# Computational Redesign of an 80-Residue Minibinder against NADH-Quinone Oxidoreductase Subunit C

The target is bacterial NADH-quinone oxidoreductase subunit C, part of respiratory complex I, which passes electrons from NADH to quinone. Structures and outcomes alike are computed: each verdict below reflects a predicted interface, not a measured affinity.

Target sequence: MGLEEIKQRFKKEFGDDKNILLWSERGYDYASVARDKIFNAVKILKDNFAFDMLMDLFCVDYLNYSTPLPEGSRFEIMTHLYSTKTGARIFIKSYYPSQSPAADSLTPLYPAADWFEREVFDMYGVEFKKHPDLRRILMYEGFEGHPLRKDYDIKKRQPLAALIKKEKSVFEK

Starting binder sequence: MEEIKKDIFKTPNGISMSVLFKVKDVKSKEEIIKALKEALEYAKKLTGDDENYGLYMSYMLDPKQKLLLINIRIYDLKKQ

Predicted complex (target, then binder):
Amino acid sequence: MGLEEIKQRFKKEFGDDKNILLWSERGYDYASVARDKIFNAVKILKDNFAFDMLMDLFCVDYLNYSTPLPEGSRFEIMTHLYSTKTGARIFIKSYYPSQSPAADSLTPLYPAADWFEREVFDMYGVEFKKHPDLRRILMYEGFEGHPLRKDYDIKKRQPLAALIKKEKSVFEK
Amino acid sequence: MEEIKKDIFKTPNGISMSVLFKVKDVKSKEEIIKALKEALEYAKKLTGDDENYGLYMSYMLDPKQKLLLINIRIYDLKKQ
Repeated sequence: MGLEEIKQRFKKEFGDDKNILLWSERGYDYASVARDKIFNAVKILKDNFAFDMLMDLFCVDYLNYSTPLPEGSRFEIMTHLYSTKTGARIFIKSYYPSQSPAADSLTPLYPAADWFEREVFDMYGVEFKKHPDLRRILMYEGFEGHPLRKDYDIKKRQPLAALIKKEKSVFEK
Repeated sequence: MEEIKKDIFKTPNGISMSVLFKVKDVKSKEEIIKALKEALEYAKKLTGDDENYGLYMSYMLDPKQKLLLINIRIYDLKKQ
């Protein structure tokens, strides 16, 4: 199954592609999907294109970076899907504003999304609607702010794991 | 164990790396530790001697498919 079939299926499902782009670059397939359509787009990829595995979900803060983004956007969430059946992979970009960034949780589709989304919430402050237990995973409870935001005040005196330069893993046992 | 897939995504904010292994025994701590060490060695090559990066590593097992997924985040710790 290839990128052209995905384009045709997305055109059928979403009617137009003004906020949906698909392309290939350096051997990788990419999609850019509006945040209100991302859950359904990912469900189609899982159910109809055999993308059975969520490999990664992470956030990029583009504050003060010159990369062109959709107007009003600050945060990019990259969703990396893989098919264990075909070996295909696709990287899906979605964009969120500086004020009250919120995404739909992918936990109904991939249990692995649980911890990735908590990491993004903890570090960047993106909310994930319908996440079953959205709470900090790396910083302690009561920590103020989101330390990987570009405008986080590193000079504010709080105990920070990042300032201590510690390696962290929730799977260290 | 066998490495199936490794993907590196570089951004202005850092590096995200995913490494997928097929494992023989999902209960083998030795196999899991070896995979983690291999993934970490690659991450060290990406950072070189720079001490200003934070590193996060996590793993997940799929016992049914005998898959081990390792994710590594390398972040710039300077906020200037």

## The site and the starting interface

The starting binder lays its four strands against a mixed surface of the target. Binder Leu20 and Leu69 meet target Met53 and Met55, while binder Phe9 covers Phe58 and Met78. Charged pairs sit among these greasy contacts: binder Asp7 with target Arg89, and binder Arg73 with target Asp56 and Glu119. Binder Pro12 and Asn13 reach the loop side near Val60 and Asp61, and Met60 meets the helix at Ala112 and Phe116.

Each design below carries two mutations and is compared with the reference, the best design so far. The starting binder is the first reference.

## Leu20Phe and Met57Lys

Binder Leu20, in strand 2, lies against target Met53, Met55 and Tyr82. Met57, in strand 3, has no lasting target contact. Together the mutations are expected to reduce affinity greatly, and the reference stands. The model does not place the new side chains reliably, so their contacts cannot be read. Phe is bulkier than Leu and may fit poorly among these residues, but the charge added at position 57 could equally be to blame.

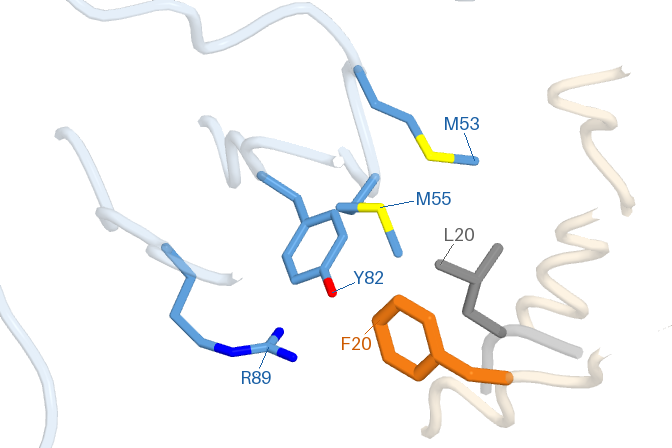
Leu20Phe near target Met53, Met55 and Tyr82, with the old side chain gray, the new one orange and the target blue. Here and below, any dashes link polar atoms that lie close in one sampled model; the description keeps to bonds found in a majority of the models.

## Asp7Leu and Arg73Lys

In strand 1, binder Asp7 forms a salt bridge with target Arg89 and a hydrogen bond with Tyr28. In strand 4, Arg73 pairs with Asp56 and Glu119 and hydrogen-bonds to the backbone of Leu57. A large reduction in affinity is expected, leaving the reference unchanged. Leu7 now touches Phe91 but cannot pair with Arg89. Lys73 keeps both salt bridges without the backbone bond. Lost polar pairing probably matters, though the two mutations are not separated.

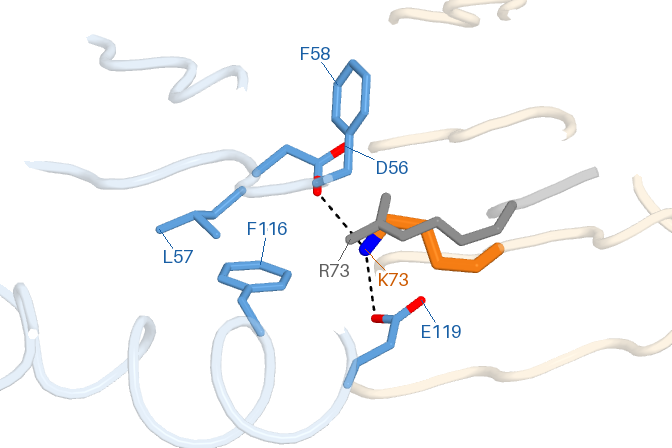
Arg73Lys beside target Asp56, Leu57 and Glu119.

## Tyr59Lys and Leu67Ile

Binder Tyr59, in strand 3, has no steady contact, and Leu67, in strand 4, only grazes target Met53 and Thr84. This pair is expected to reduce affinity, so the reference is kept. Yet Lys59 settles against Glu167, Ile67 against Met53, and binder Gln65 gains a hydrogen bond to Asp52. The contacts therefore do not explain the result.

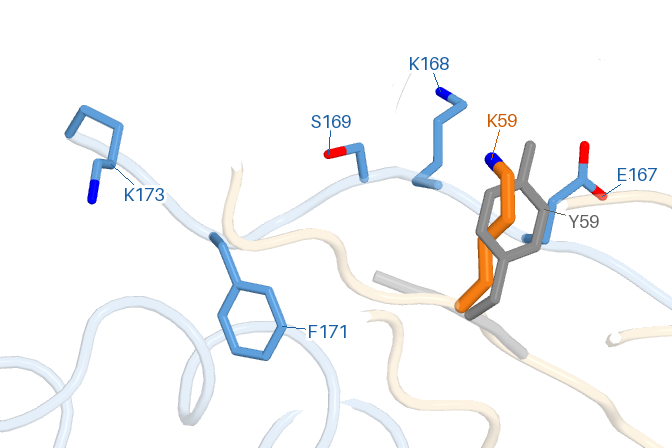
Tyr59Lys near target Glu167, Ser169 and Phe171.

## Ile8Val and Leu55Tyr

Neither binder Ile8, in strand 1, nor Leu55, in strand 3, holds a steady contact with the target. The design is expected to enhance affinity and becomes the new reference, carrying Val8 and Tyr55. Neither new side chain makes a lasting contact either, so the interface offers no explanation, and the gain cannot be assigned to one mutation.

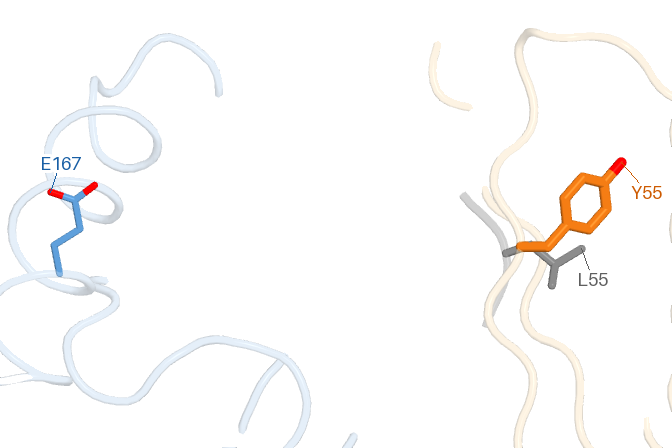
Leu55Tyr, with target Glu167 the nearest residue drawn.

## Lys27Asn and Tyr56Glu

Binder Lys27 sits in a loop away from the target. Tyr56, in strand 3, lies against target Glu119 and Leu138. Affinity is expected to fall greatly, and the reference remains in place. The predicted placement is too uncertain to list new contacts. Glu56 would replace an aromatic ring with a negative charge in the neighborhood of Glu119, a likely source of repulsion.

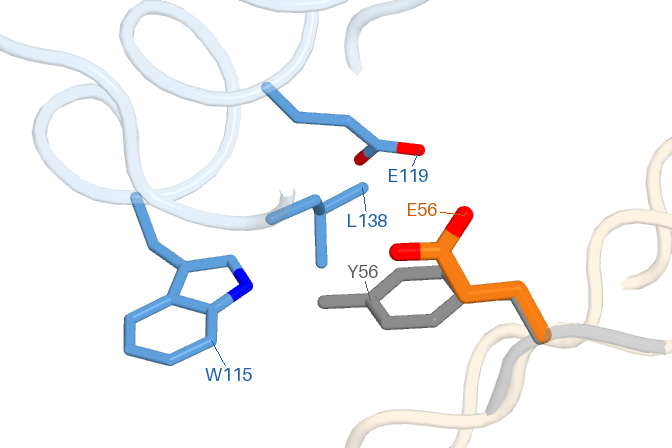
Tyr56Glu, laid onto the reference pose, near target Trp115, Glu119 and Leu138.

## Asn13Glu and Glu51Pro

Binder Asn13, in a loop, touches target Val60 and hydrogen-bonds to the backbone of Asp61. Glu51, in another loop, is free of the target. The expected effect is a large reduction in affinity; the reference does not change. The new interface is not resolved with confidence. A negative charge brought close to Asp61 may be unfavorable, but Pro51 is not excluded as a cause.

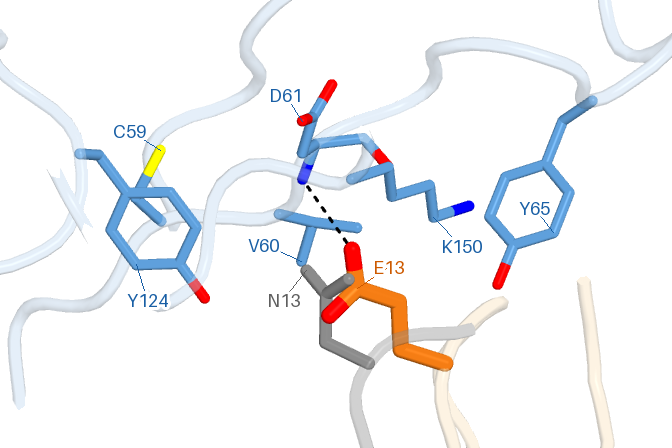
Asn13Glu near target Val60, Asp61 and Lys150.

## Ile33Lys and Glu51Pro

Binder Ile33, in helix 1, and Glu51 both lie clear of the target. Here the mutations are expected to enhance affinity, and Lys33 and Pro51 join the reference. Neither touches the target afterward, and the only change is that binder Phe9 trades Phe91 for Met78. The contacts give no clear reason. Pro51 is at least acceptable alongside Lys33, which makes Glu13 the stronger suspect in the preceding design.

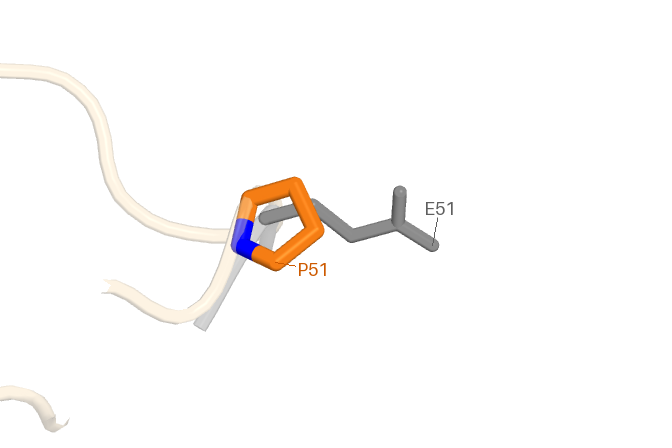
Glu51Pro, with no target residue close enough to be drawn.

## Phe9Leu and Arg73Trp

Binder Phe9, in strand 1, covers target Phe58 and Met78, while Arg73 holds its salt bridges to Asp56 and Glu119. This combination is expected to reduce affinity greatly, and the reference is retained. The binder shifts on the surface. Leu9 touches Tyr30, Phe58, Met78 and Phe91, whereas Trp73 touches Phe58 alone. Since position 9 keeps its greasy contacts, the missing positive charge at 73 is the likelier problem, though not an isolated one.

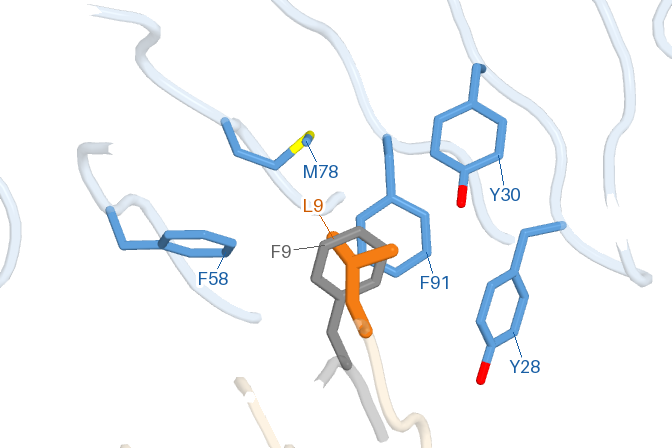
Phe9Leu among target Tyr30, Phe58, Met78 and Phe91.

## Lys5Gly and Asn13Glu

Binder Lys5, in strand 1, lies against target Tyr82 but brings its positive charge near Arg89. Asn13 again hydrogen-bonds to the backbone of Asp61, and also to Tyr124. The design is expected to reduce affinity, so nothing is carried forward. Gly5 loses Tyr82. Glu13 keeps its hydrogen bonds and adds a salt bridge with Lys150, which evidently does not compensate for the rest; the lost side chain at 5 and the charge near Asp61 are both plausible costs.

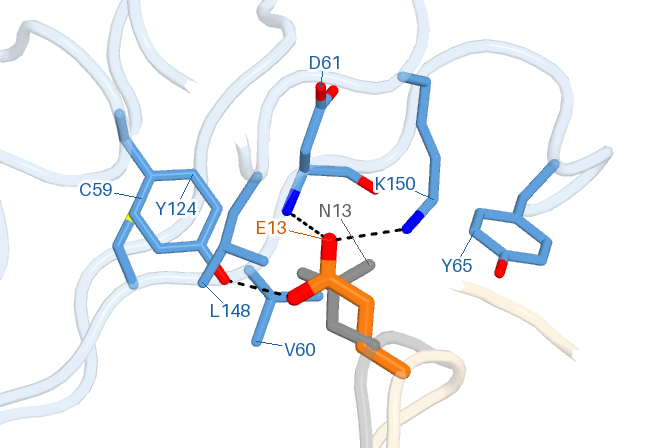
Asn13Glu near target Asp61, Tyr124 and Lys150.

## Ser16Ile and Ser18Leu

Both serines are in binder strand 2: Ser16 lies against target Phe58, and Ser18 hydrogen-bonds to Asp56. Replacing them is expected to reduce affinity, and the reference holds. Ile16 still meets Phe58, and Leu18 meets Met55 and Asp56. Leu18 cannot hydrogen-bond to Asp56 through its side chain, which probably outweighs the added greasy surface.

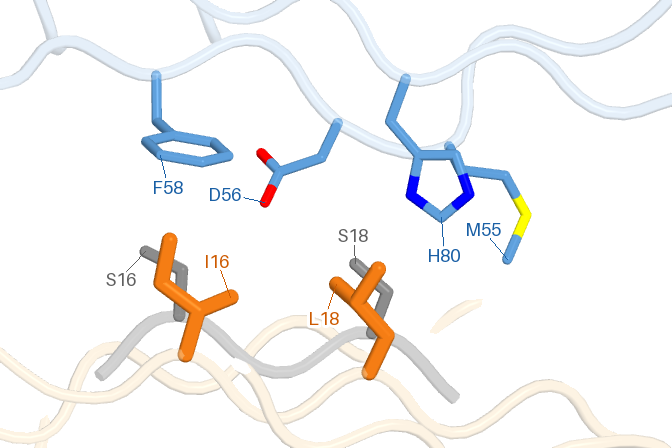
Ser16Ile and Ser18Leu near target Met55, Asp56 and Phe58.

## Ser16Glu and Leu77Ile

Binder Ser16 touches target Phe58, and Leu77, in a loop near the end of the chain, touches Ile164. The prediction is a large loss of affinity, with the reference kept as it is. The pose moves, Ile77 loses its contact, and Glu16 sits by Phe58 with its negative charge close to Asp56. Repulsion between these acids is the likely reason, although Leu77Ile may contribute.

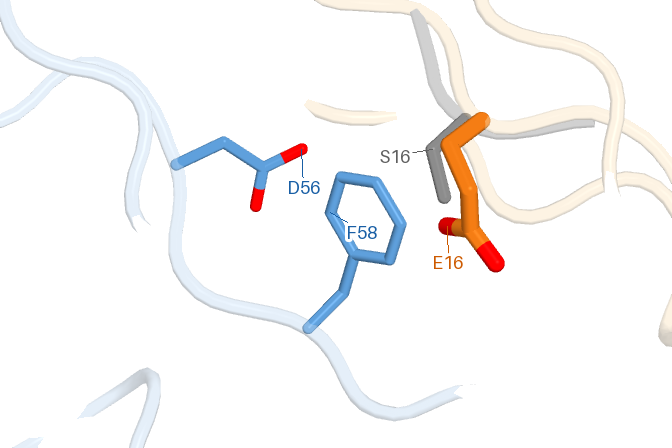
Ser16Glu close to target Asp56 and Phe58.

## Arg73Leu and Gln80Glu

Binder Arg73 pairs with target Asp56 and Glu119; Gln80, the last residue, has only faint contact with Ile154, Leu160 and Ile164. Affinity is expected to drop greatly, and the reference persists. No trustworthy placement emerges for the new side chains. Leu73 cannot form a salt bridge with either acid, which is the probable cause, with some doubt left by Glu80.

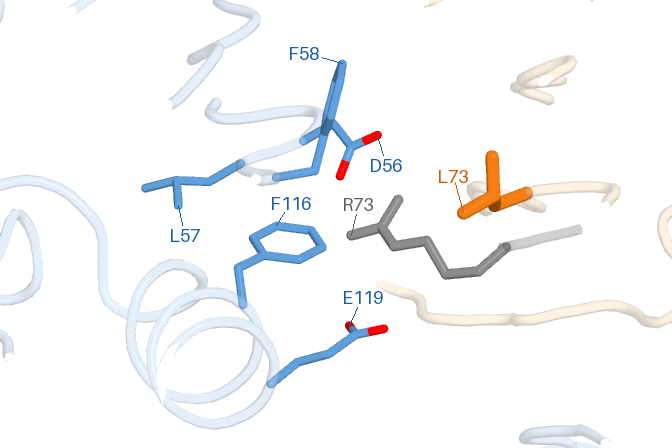
Arg73Leu beside target Asp56, Leu57 and Glu119.

## Pro12Glu and Tyr75Lys

Binder Pro12, in a loop, nestles against target Val60, Tyr62 and Tyr65, and Tyr75, in strand 4, lies against Leu148. Together these mutations are expected to reduce affinity greatly, so the reference is untouched. The pose shifts: Glu12 retains only Tyr65, and Lys75 has just a weak contact with Tyr124. Charged side chains probably suit these largely greasy and aromatic surroundings poorly.

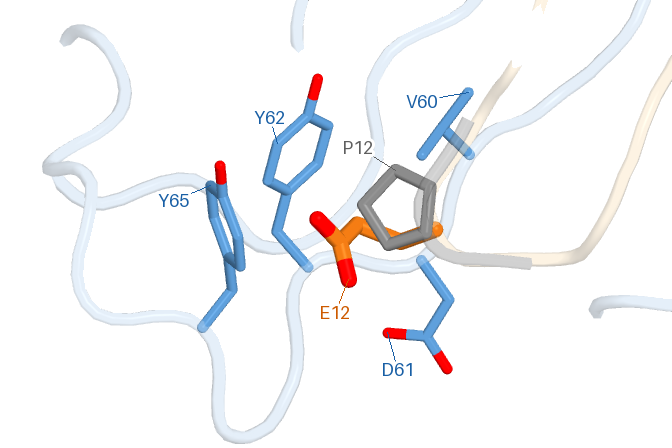
Pro12Glu near target Val60, Tyr62 and Tyr65.

## Phe9Asn and Arg73Gln

Binder Phe9 covers target Phe58 and Met78, and Arg73 bridges Asp56 and Glu119. A large reduction in affinity is expected, and the reference stays. The modelled arrangement is too unsure to describe. Asn9 is polar where the target is greasy, and Gln73 has no charge to offer the two acids; either could account for the loss.

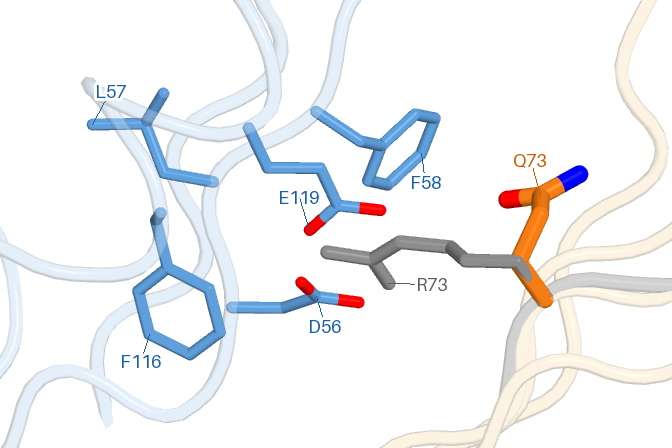
Arg73Gln, laid onto the reference pose, near target Asp56 and Glu119.

## Lys5Ala and Phe9Ile

Binder Lys5 lies against target Tyr82 with its charge near Arg89, and Phe9 covers Phe58 and Met78. The pair is expected to enhance affinity, and Ala5 and Ile9 enter the reference. Ala5 keeps Tyr82, while Ile9 meets Tyr28, Phe58 and Phe91. Binder Asp7 gains hydrogen bonds to Tyr28 and His80. Removing the like charge near Arg89 while keeping a small side chain on Tyr82 is a likely benefit, but Ile9 may share it.

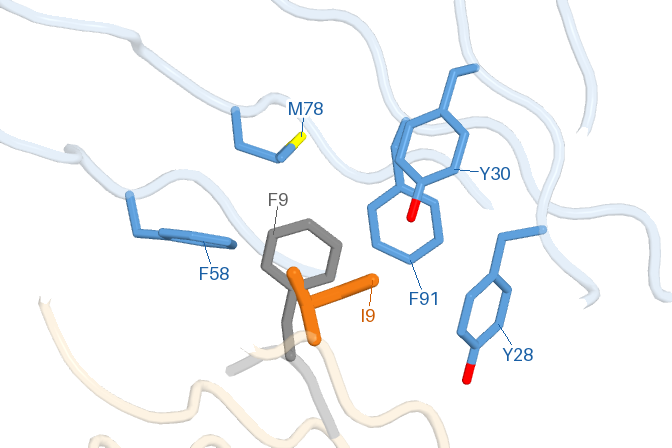
Phe9Ile among target Tyr28, Phe58, Met78 and Phe91.

## The best design

The overall best is this last reference, with Ala5, Val8, Ile9, Lys33, Pro51 and Tyr55. It is expected to enhance affinity greatly relative to the starting binder.

Best binder sequence: MEEIAKDVIKTPNGISMSVLFKVKDVKSKEEIKKALKEALEYAKKLTGDDPNYGYYMSYMLDPKQKLLLINIRIYDLKKQ

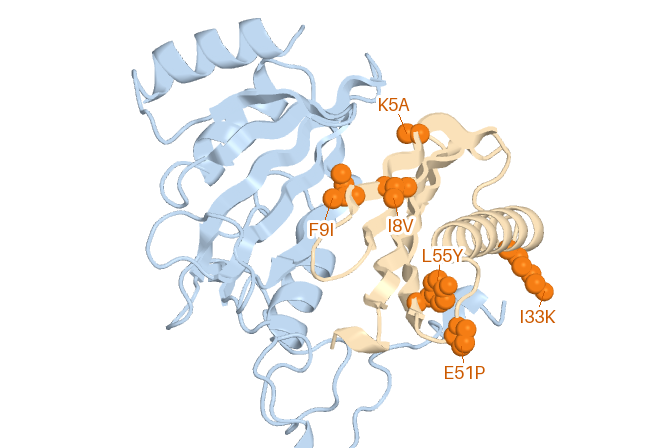
The whole complex, target pale blue and binder pale orange, with side chains that differ from the start as orange spheres.

## What this target wants from a binder

The predictions favor a binder that matches greasy surface with greasy side chains and answers each charge with its opposite. Position 73 is the most consistent: Lys, Trp, Leu and Gln all accompany large predicted losses, so Arg facing Asp56 and Glu119 is favored, although every replacement came with a second mutation. Asp7 is favored opposite Arg89, on the evidence of one paired test.

At position 9, Ile is favored against Phe58 and Phe91; Asn looks unsuitable, and Leu remains unsettled because it was tested only with Trp73. Position 5 seems to want a small side chain that still reaches Tyr82, with no positive charge beside Arg89. In strand 2, Leu20 suits Met53 and Met55, and the small, polar Ser16 and Ser18 suit the ground around Phe58 and Asp56. Toward the loops, Pro12, Asn13, Tyr56 and Tyr75 are best left alone.

What to avoid is mainly added negative charge near Asp56, Asp61 or Glu119, and loss of the positive charge at 73. New contacts alone are a poor guide, since several designs gain them and are still predicted to bind less well. Finally, the mutations at positions 8, 33, 51 and 55 accompany predicted gains without touching the target, so their benefit is worth keeping but remains unexplained.